# Side-chain edits in a minibinder against L-threonylcarbamoyladenylate synthase

The target is L-threonylcarbamoyladenylate synthase from Spirochaetaceae: MILSKEDSFEEIIDILENNGVVIVPCDTIYGILGKSPDTDSIIRSIKGRGEAKPFLHLISSVIQFNNLSVIPFPEDLEQYWPGPLTVVTTVKKGGTIAYRLPADPFLQDIVSHIECPLYSTSVNTSGQKHLWKINDIIDKFENKVDLIVDDGDYEGREPSTVIDITSTPYKLIRQGVLKLPSQLLSQ

The starting design is a 68-residue minibinder: MKFKKRPQPGFDRFIQERGTERGRKEIIEYAEALAKRRPDAEIYGVEDVERHGRKFVRVYYKYRRKIN

Co-folded model of the target and the binder:
Amino acid sequence: MILSKEDSFEEIIDILENNGVVIVPCDTIYGILGKSPDTDSIIRSIKGRGEAKPFLHLISSVIQFNNLSVIPFPEDLEQYWPGPLTVVTTVKKGGTIAYRLPADPFLQDIVSHIECPLYSTSVNTSGQKHLWKINDIIDKFENKVDLIVDDGDYEGREPSTVIDITSTPYKLIRQGVLKLPSQLLSQ
Amino acid sequence: MKFKKRPQPGFDRFIQERGTERGRKEIIEYAEALAKRRPDAEIYGVEDVERHGRKFVRVYYKYRRKIN
Repeated sequence: MILSKEDSFEEIIDILENNGVVIVPCDTIYGILGKSPDTDSIIRSIKGRGEAKPFLHLISSVIQFNNLSVIPFPEDLEQYWPGPLTVVTTVKKGGTIAYRLPADPFLQDIVSHIECPLYSTSVNTSGQKHLWKINDIIDKFENKVDLIVDDGDYEGREPSTVIDITSTPYKLIRQGVLKLPSQLLSQ
Repeated sequence: MKFKKRPQPGFDRFIQERGTERGRKEIIEYAEALAKRRPDAEIYGVEDVERHGRKFVRVYYKYRRKIN
């Protein structure tokens, strides 16, 4: 199924609530979304052999982050959320999880309505660059996901920046669109 | 806690929770804690909103820029 962004919200919610997978415009690039943890194996199958890295989780508020994380959201990062910053933290249920609070109102509405974290990952097979042309996304993924939201081409966009806050200074895992002050980061 | 008047165009961001008594309590507690720890935060108030048939509560805020 392929829908415009304007017509997509109710169908997105229905699919996600039934443990389906969607491709939607994210505030940096297109993303593959599904409920955590239920859709983990489905999304890994879509991305193909060799995909082993954990997916980030979209969340609806910094309050939700503080309820899930052992480490409270750092004061020196507060200005970057909502936004294109992904934060790896130690979680109360054990282990580490990557979180992002999206700034885009469309994503905000989706993740707030689902009432649980959503997996989010780039639209690609493992080891490939993310797709940004909507027709390439449709050609490759139409038969692998339940819905693709067509919001046109996302030319020249970069993914979120990823840091690990389990130590200070923070460790830069991936440099994306957000350029953090160097004094926050380990060398 | 006394919050500033909700801004017209120019507010930066908001935090949103479920439009329940619990969600409202969480938003107010967060906003009060933010105001105490971040003197550079301008908090513009708490508002009930409806999005796609579901009720939420929002607090709107921004961080003041340093002007040189």

The largely helical target site includes a hydrophobic patch at V62 and I63, a stretch from E75 to P82, and a polar face running from Q108 to E115. Structures and outcomes alike are computed rather than measured, so changes in binding reflect how a prediction model rates each variant's interface. Every variant is built from, and compared with, the best design so far, called the incumbent. All edits are to the binder.

## Q16->R + L34->R

Q16->R + L34->R scores far below the incumbent. In the first strand, Q16 hydrogen-bonds to target S112, while L34, in the helix, grazes target E78. The variant cannot be placed reliably, so arginine's apparent fit to this acidic surface finds no support.

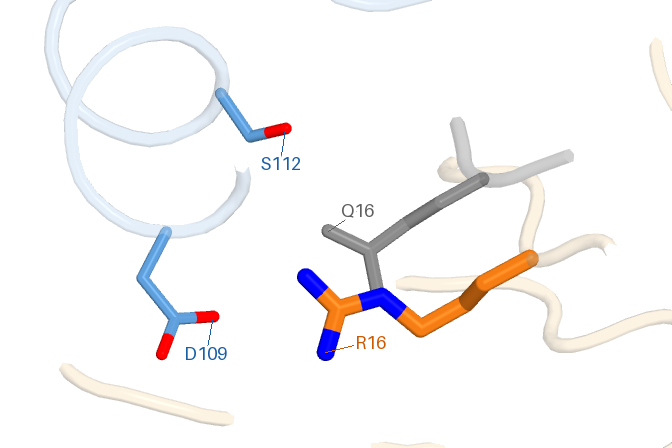
Q16->R overlaid on the earlier pose near target D109 and S112, with the old side chain gray, the new one orange and target residues blue. In every panel, a dashed line is a polar contact in that particular model; the text counts only contacts that most of the models share.

## R13->Q

R13->Q alone falls far below the incumbent, leaving the binding mode uncertain. This first-strand arginine hydrogen-bonds to the backbone of target Q79 and W81 and rests against P82. Glutamine, shorter and neutral, probably cannot reproduce that anchor.

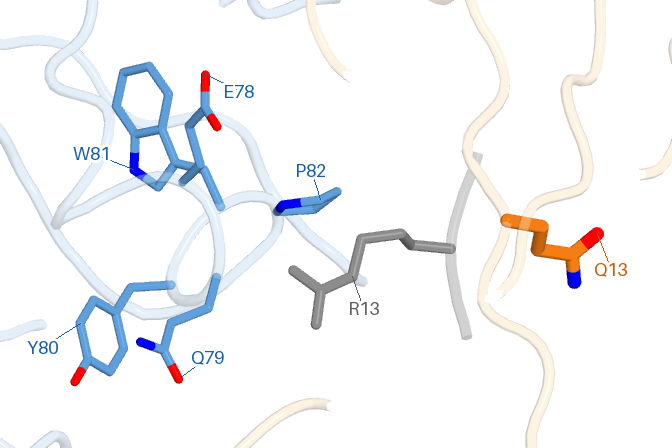
R13->Q overlaid on the earlier pose beside target E78 to P82.

## E47->Y

E47->Y scores above the incumbent and replaces it. Neither side chain at this second-strand position touches the target consistently, so direct contacts do not explain the gain.

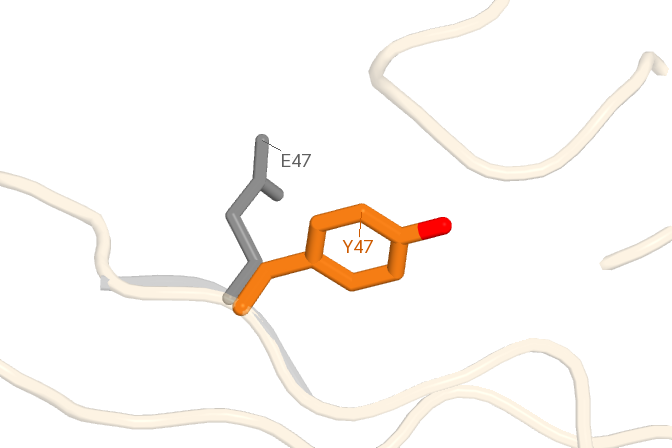
E47->Y, with no target residue close enough to draw.

## Q16->M + R51->Q

With Q16->M + R51->Q, the design scores far below the incumbent and has no dependable placement. Methionine lacks the amide that bonds to target S112, and glutamine lacks the charge with which second-strand R51 pairs with target D109. Either loss could be responsible.

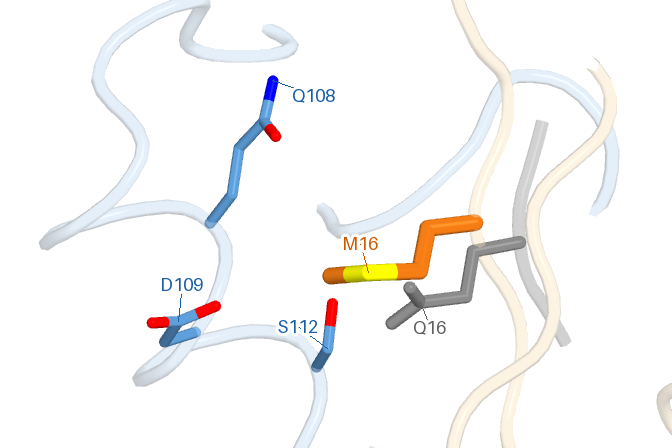
Q16->M near target Q108, D109 and S112.

## I15->Q + E17->L

I15->Q + E17->L scores above the incumbent, and both first-strand edits are kept. Where I15 lay against target I63, Q15 meets target V62 and hydrogen-bonds to its backbone. L17 gives up glutamate's bond to target S61 but still touches I63, a suitable partner for leucine. Binder Q16 also gains a bond to target D109, and R18 engages target H113 as other contacts there lapse. The edits' contributions cannot be separated.

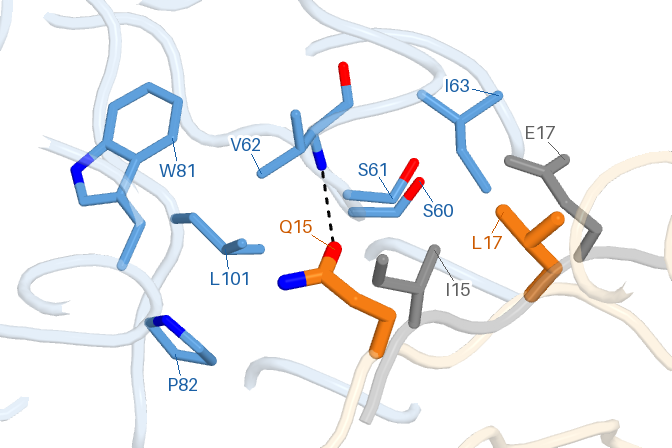
I15->Q + E17->L among target S60 to I63, W81, P82 and L101.

## F14->Y + Y63->F

F14->Y + Y63->F comes in above the incumbent and succeeds it. Both rings keep their partners: target Q108 for position 14, and target E78 and Q79 for position 63 in the third strand. The benefit may be indirect, since binder Q15 now reaches target L101 and binder R22 pairs with target E115, although binder R38 loses a salt bridge to target E78.

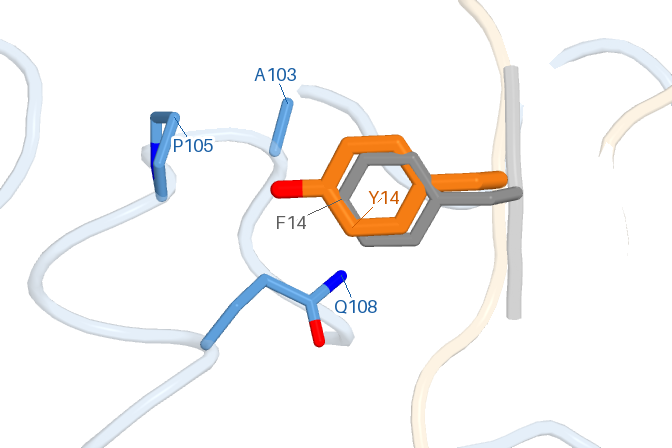
F14->Y beside target A103, P105 and Q108.

## R18->N + E26->L

R18->N + E26->L scores level with the incumbent, which stays. First-strand R18 bonds to target H113 and forms a salt bridge with E115. Asparagine instead hydrogen-bonds to E115 and the backbone of S112 and H113, which may compensate. In the helix, L26 makes less contact with target I63 than glutamate does.

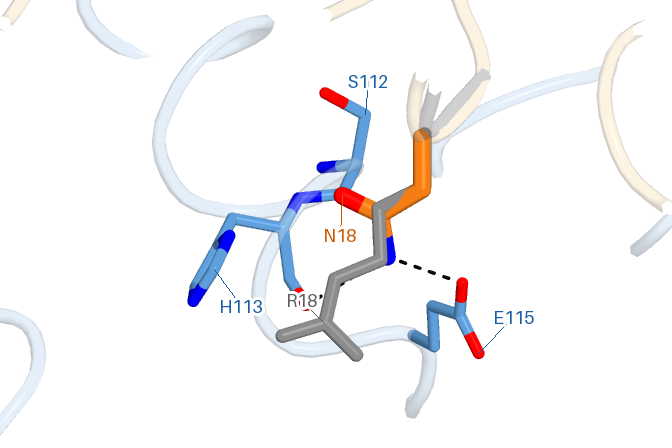
R18->N beside target S112, H113 and E115.

## Y14->N + Q15->N

Y14->N + Q15->N lands far below the incumbent. N14 only brushes target Q108, where tyrosine sits firmly. N15 keeps the bond to the backbone of target V62 but no longer reaches L101. The smaller side chains probably leave this part of the interface underfilled.

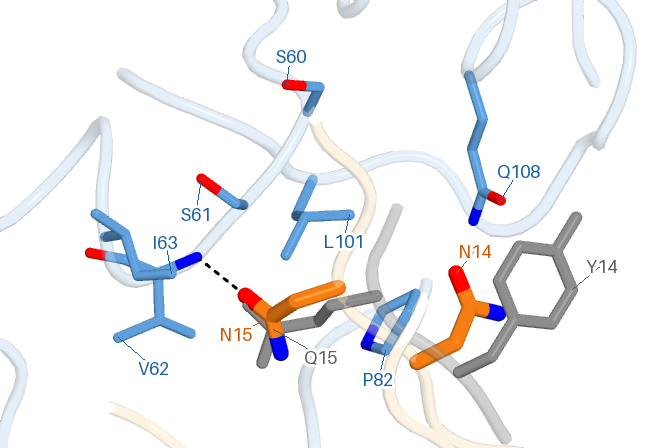
Y14->N + Q15->N near target S60 to I63, P82, L101 and Q108.

## L17->D + R38->H

L17->D + R38->H scores far below the incumbent, with no reliable docking. L17 by now only skims target S60, S61, I63 and S112, whereas R38, in a loop, hydrogen-bonds to target Q79 and the backbone of E75. Histidine may fall short of these partners, or aspartate may be poorly accommodated beside I63.

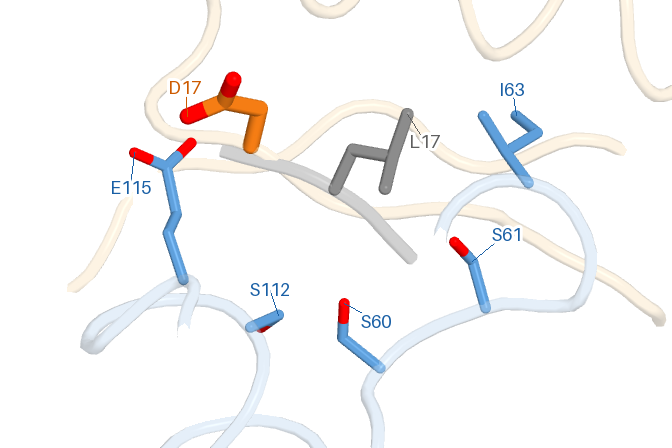
L17->D overlaid on the earlier pose near target S60, S61, I63, S112 and E115.

## R51->Y + F63->Y

R51->Y + F63->Y also ends far below the incumbent, its position unresolved. Tyrosine cannot replace the salt bridge from R51 to target D109. Because earlier incumbents carry Y63 against target E78 and Q79, position 51 is the likelier cause, though it is not isolated.

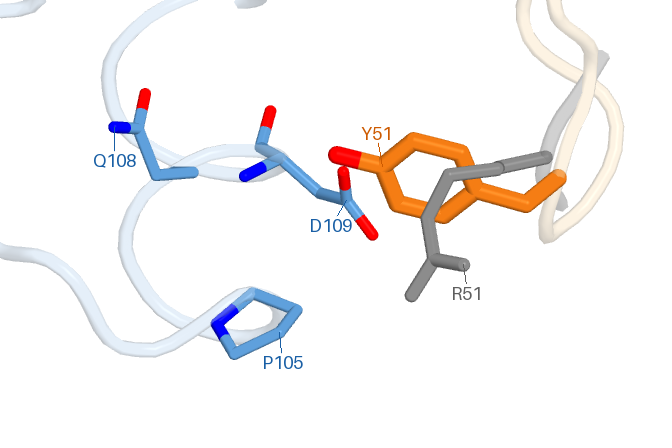
R51->Y overlaid on the earlier pose near target P105, Q108 and D109.

## Q16->R + L17->K

For Q16->R + L17->K, the score is far below the incumbent's and the complex is uncertain. The edits replace the amide bridging target D109 and S112 and put a charge near target I63. Arginine at 16 again accompanies a large drop, suggesting that proximity to an acid is not enough.

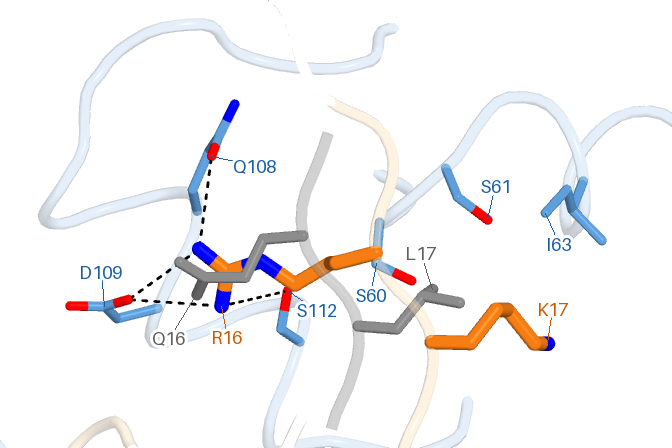
Q16->R + L17->K near target S60, S61, I63, Q108, D109 and S112.

## Q16->N + R51->K

Q16->N + R51->K scores below the incumbent. N16 still bonds to target D109 and S112, and K51 keeps the salt bridge to D109. However, arginine's close packing against D109 disappears, as does the contact of binder F56 with target H113. Side-chain shape seems to matter even when the chemistry is preserved.

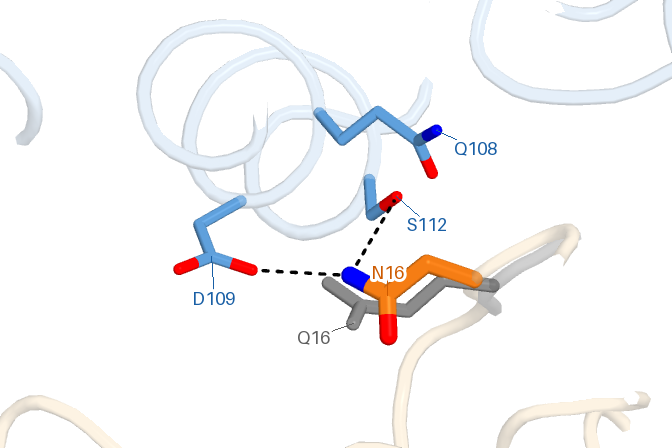
Q16->N beside target Q108, D109 and S112.

## Y14->W + Q16->E

Y14->W + Q16->E places below the incumbent. The larger ring trades target Q108 for P82. E16 retains the bond to target S112 but loses D109, plausibly because the two carboxylates repel. Binder R18 also loses its hydrogen bonds to target H113.

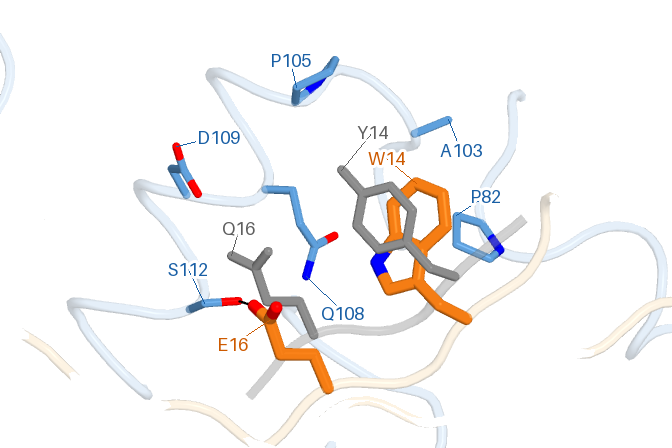
Y14->W + Q16->E near target P82, P105, Q108, D109 and S112.

## R18->Y + I27->Q

R18->Y + I27->Q scores below the incumbent. Y18 lies against target H113 and E115 without the polar bonds that arginine and asparagine both make, which may explain the decline. Helix position 27 has only glancing contact with target I63 before and after.

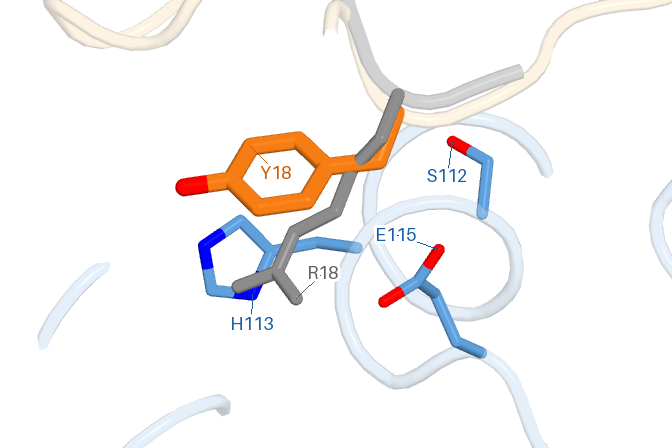
R18->Y beside target S112, H113 and E115.

## F11->D + L17->I

F11->D + L17->I rises above the incumbent and is adopted. Loop position 11 has no persistent target contact in either form, and I17 skims the same residues as leucine. Binder I27 now settles against target I63, but contacts with target P82 and D109 are lost elsewhere, leaving the gain largely unexplained.

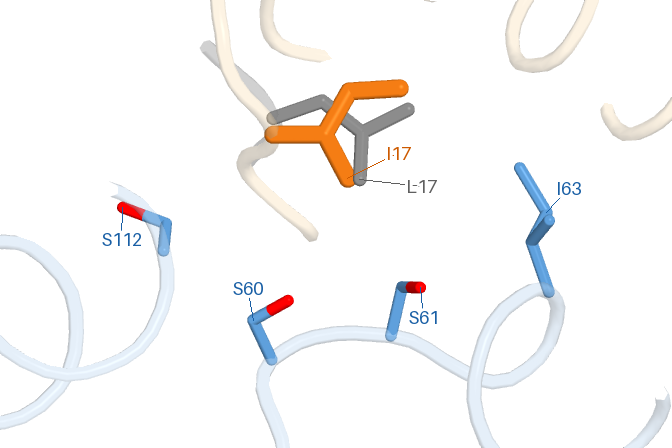
L17->I near target S60, S61, I63 and S112.

## Y14->F + Y30->E

Y14->F + Y30->E scores far below the incumbent and yields no trustworthy complex. Y30, in the helix, covers target V62 and I63 and hydrogen-bonds to E78. Glutamate removes that ring and brings a like charge toward E78. This is the likelier cause, since the starting design accommodates F14 against target Q108.

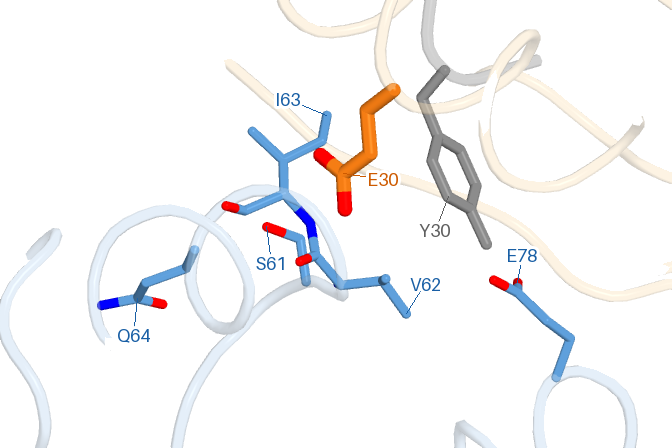
Y30->E overlaid on the earlier pose near target S61 to Q64 and E78.

## The final design

The best design overall is the last incumbent: MKFKKRPQPGDDRYQQIRGTERGRKEIIEYAEALAKRRPDAEIYGVYDVERHGRKFVRVYYKFRRKIN

Relative to the start, it carries F11->D + F14->Y + I15->Q + E17->I + E47->Y + Y63->F. It scores far above the starting design, and its interface is predicted with confidence.

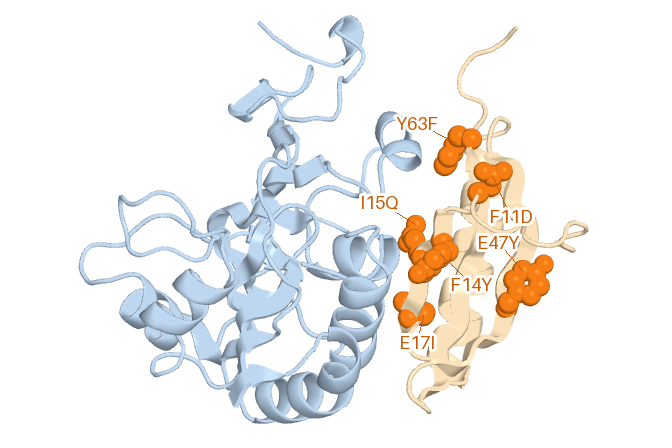
The final complex, with the target pale blue, the binder pale orange and side chains that differ from the start as orange spheres.

## What the target wants from a binder

The predictions favor a first strand rich in hydrogen-bonding side chains. The clearest case is binder R13, against the target's Q79 backbone and P82. Most other preferences are inferred from paired edits: a tyrosine-sized ring at 14 against target Q108, glutamine at 15 reaching target V62 and L101, and glutamine at 16 bridging target D109 and S112. Position 18 appears to need polar bonds to target H113 and E115, from arginine or asparagine.

Around this strand, the predictions favor arginine at 51 for target D109 and at 38 for target E75 and Q79. They also favor tyrosine at 30 over target V62 and I63, an aliphatic residue at 17, and a ring at 63 against target E78 and Q79. They argue against shortening the anchoring side chains, replacing Q16, or placing acids next to target E78 and D109.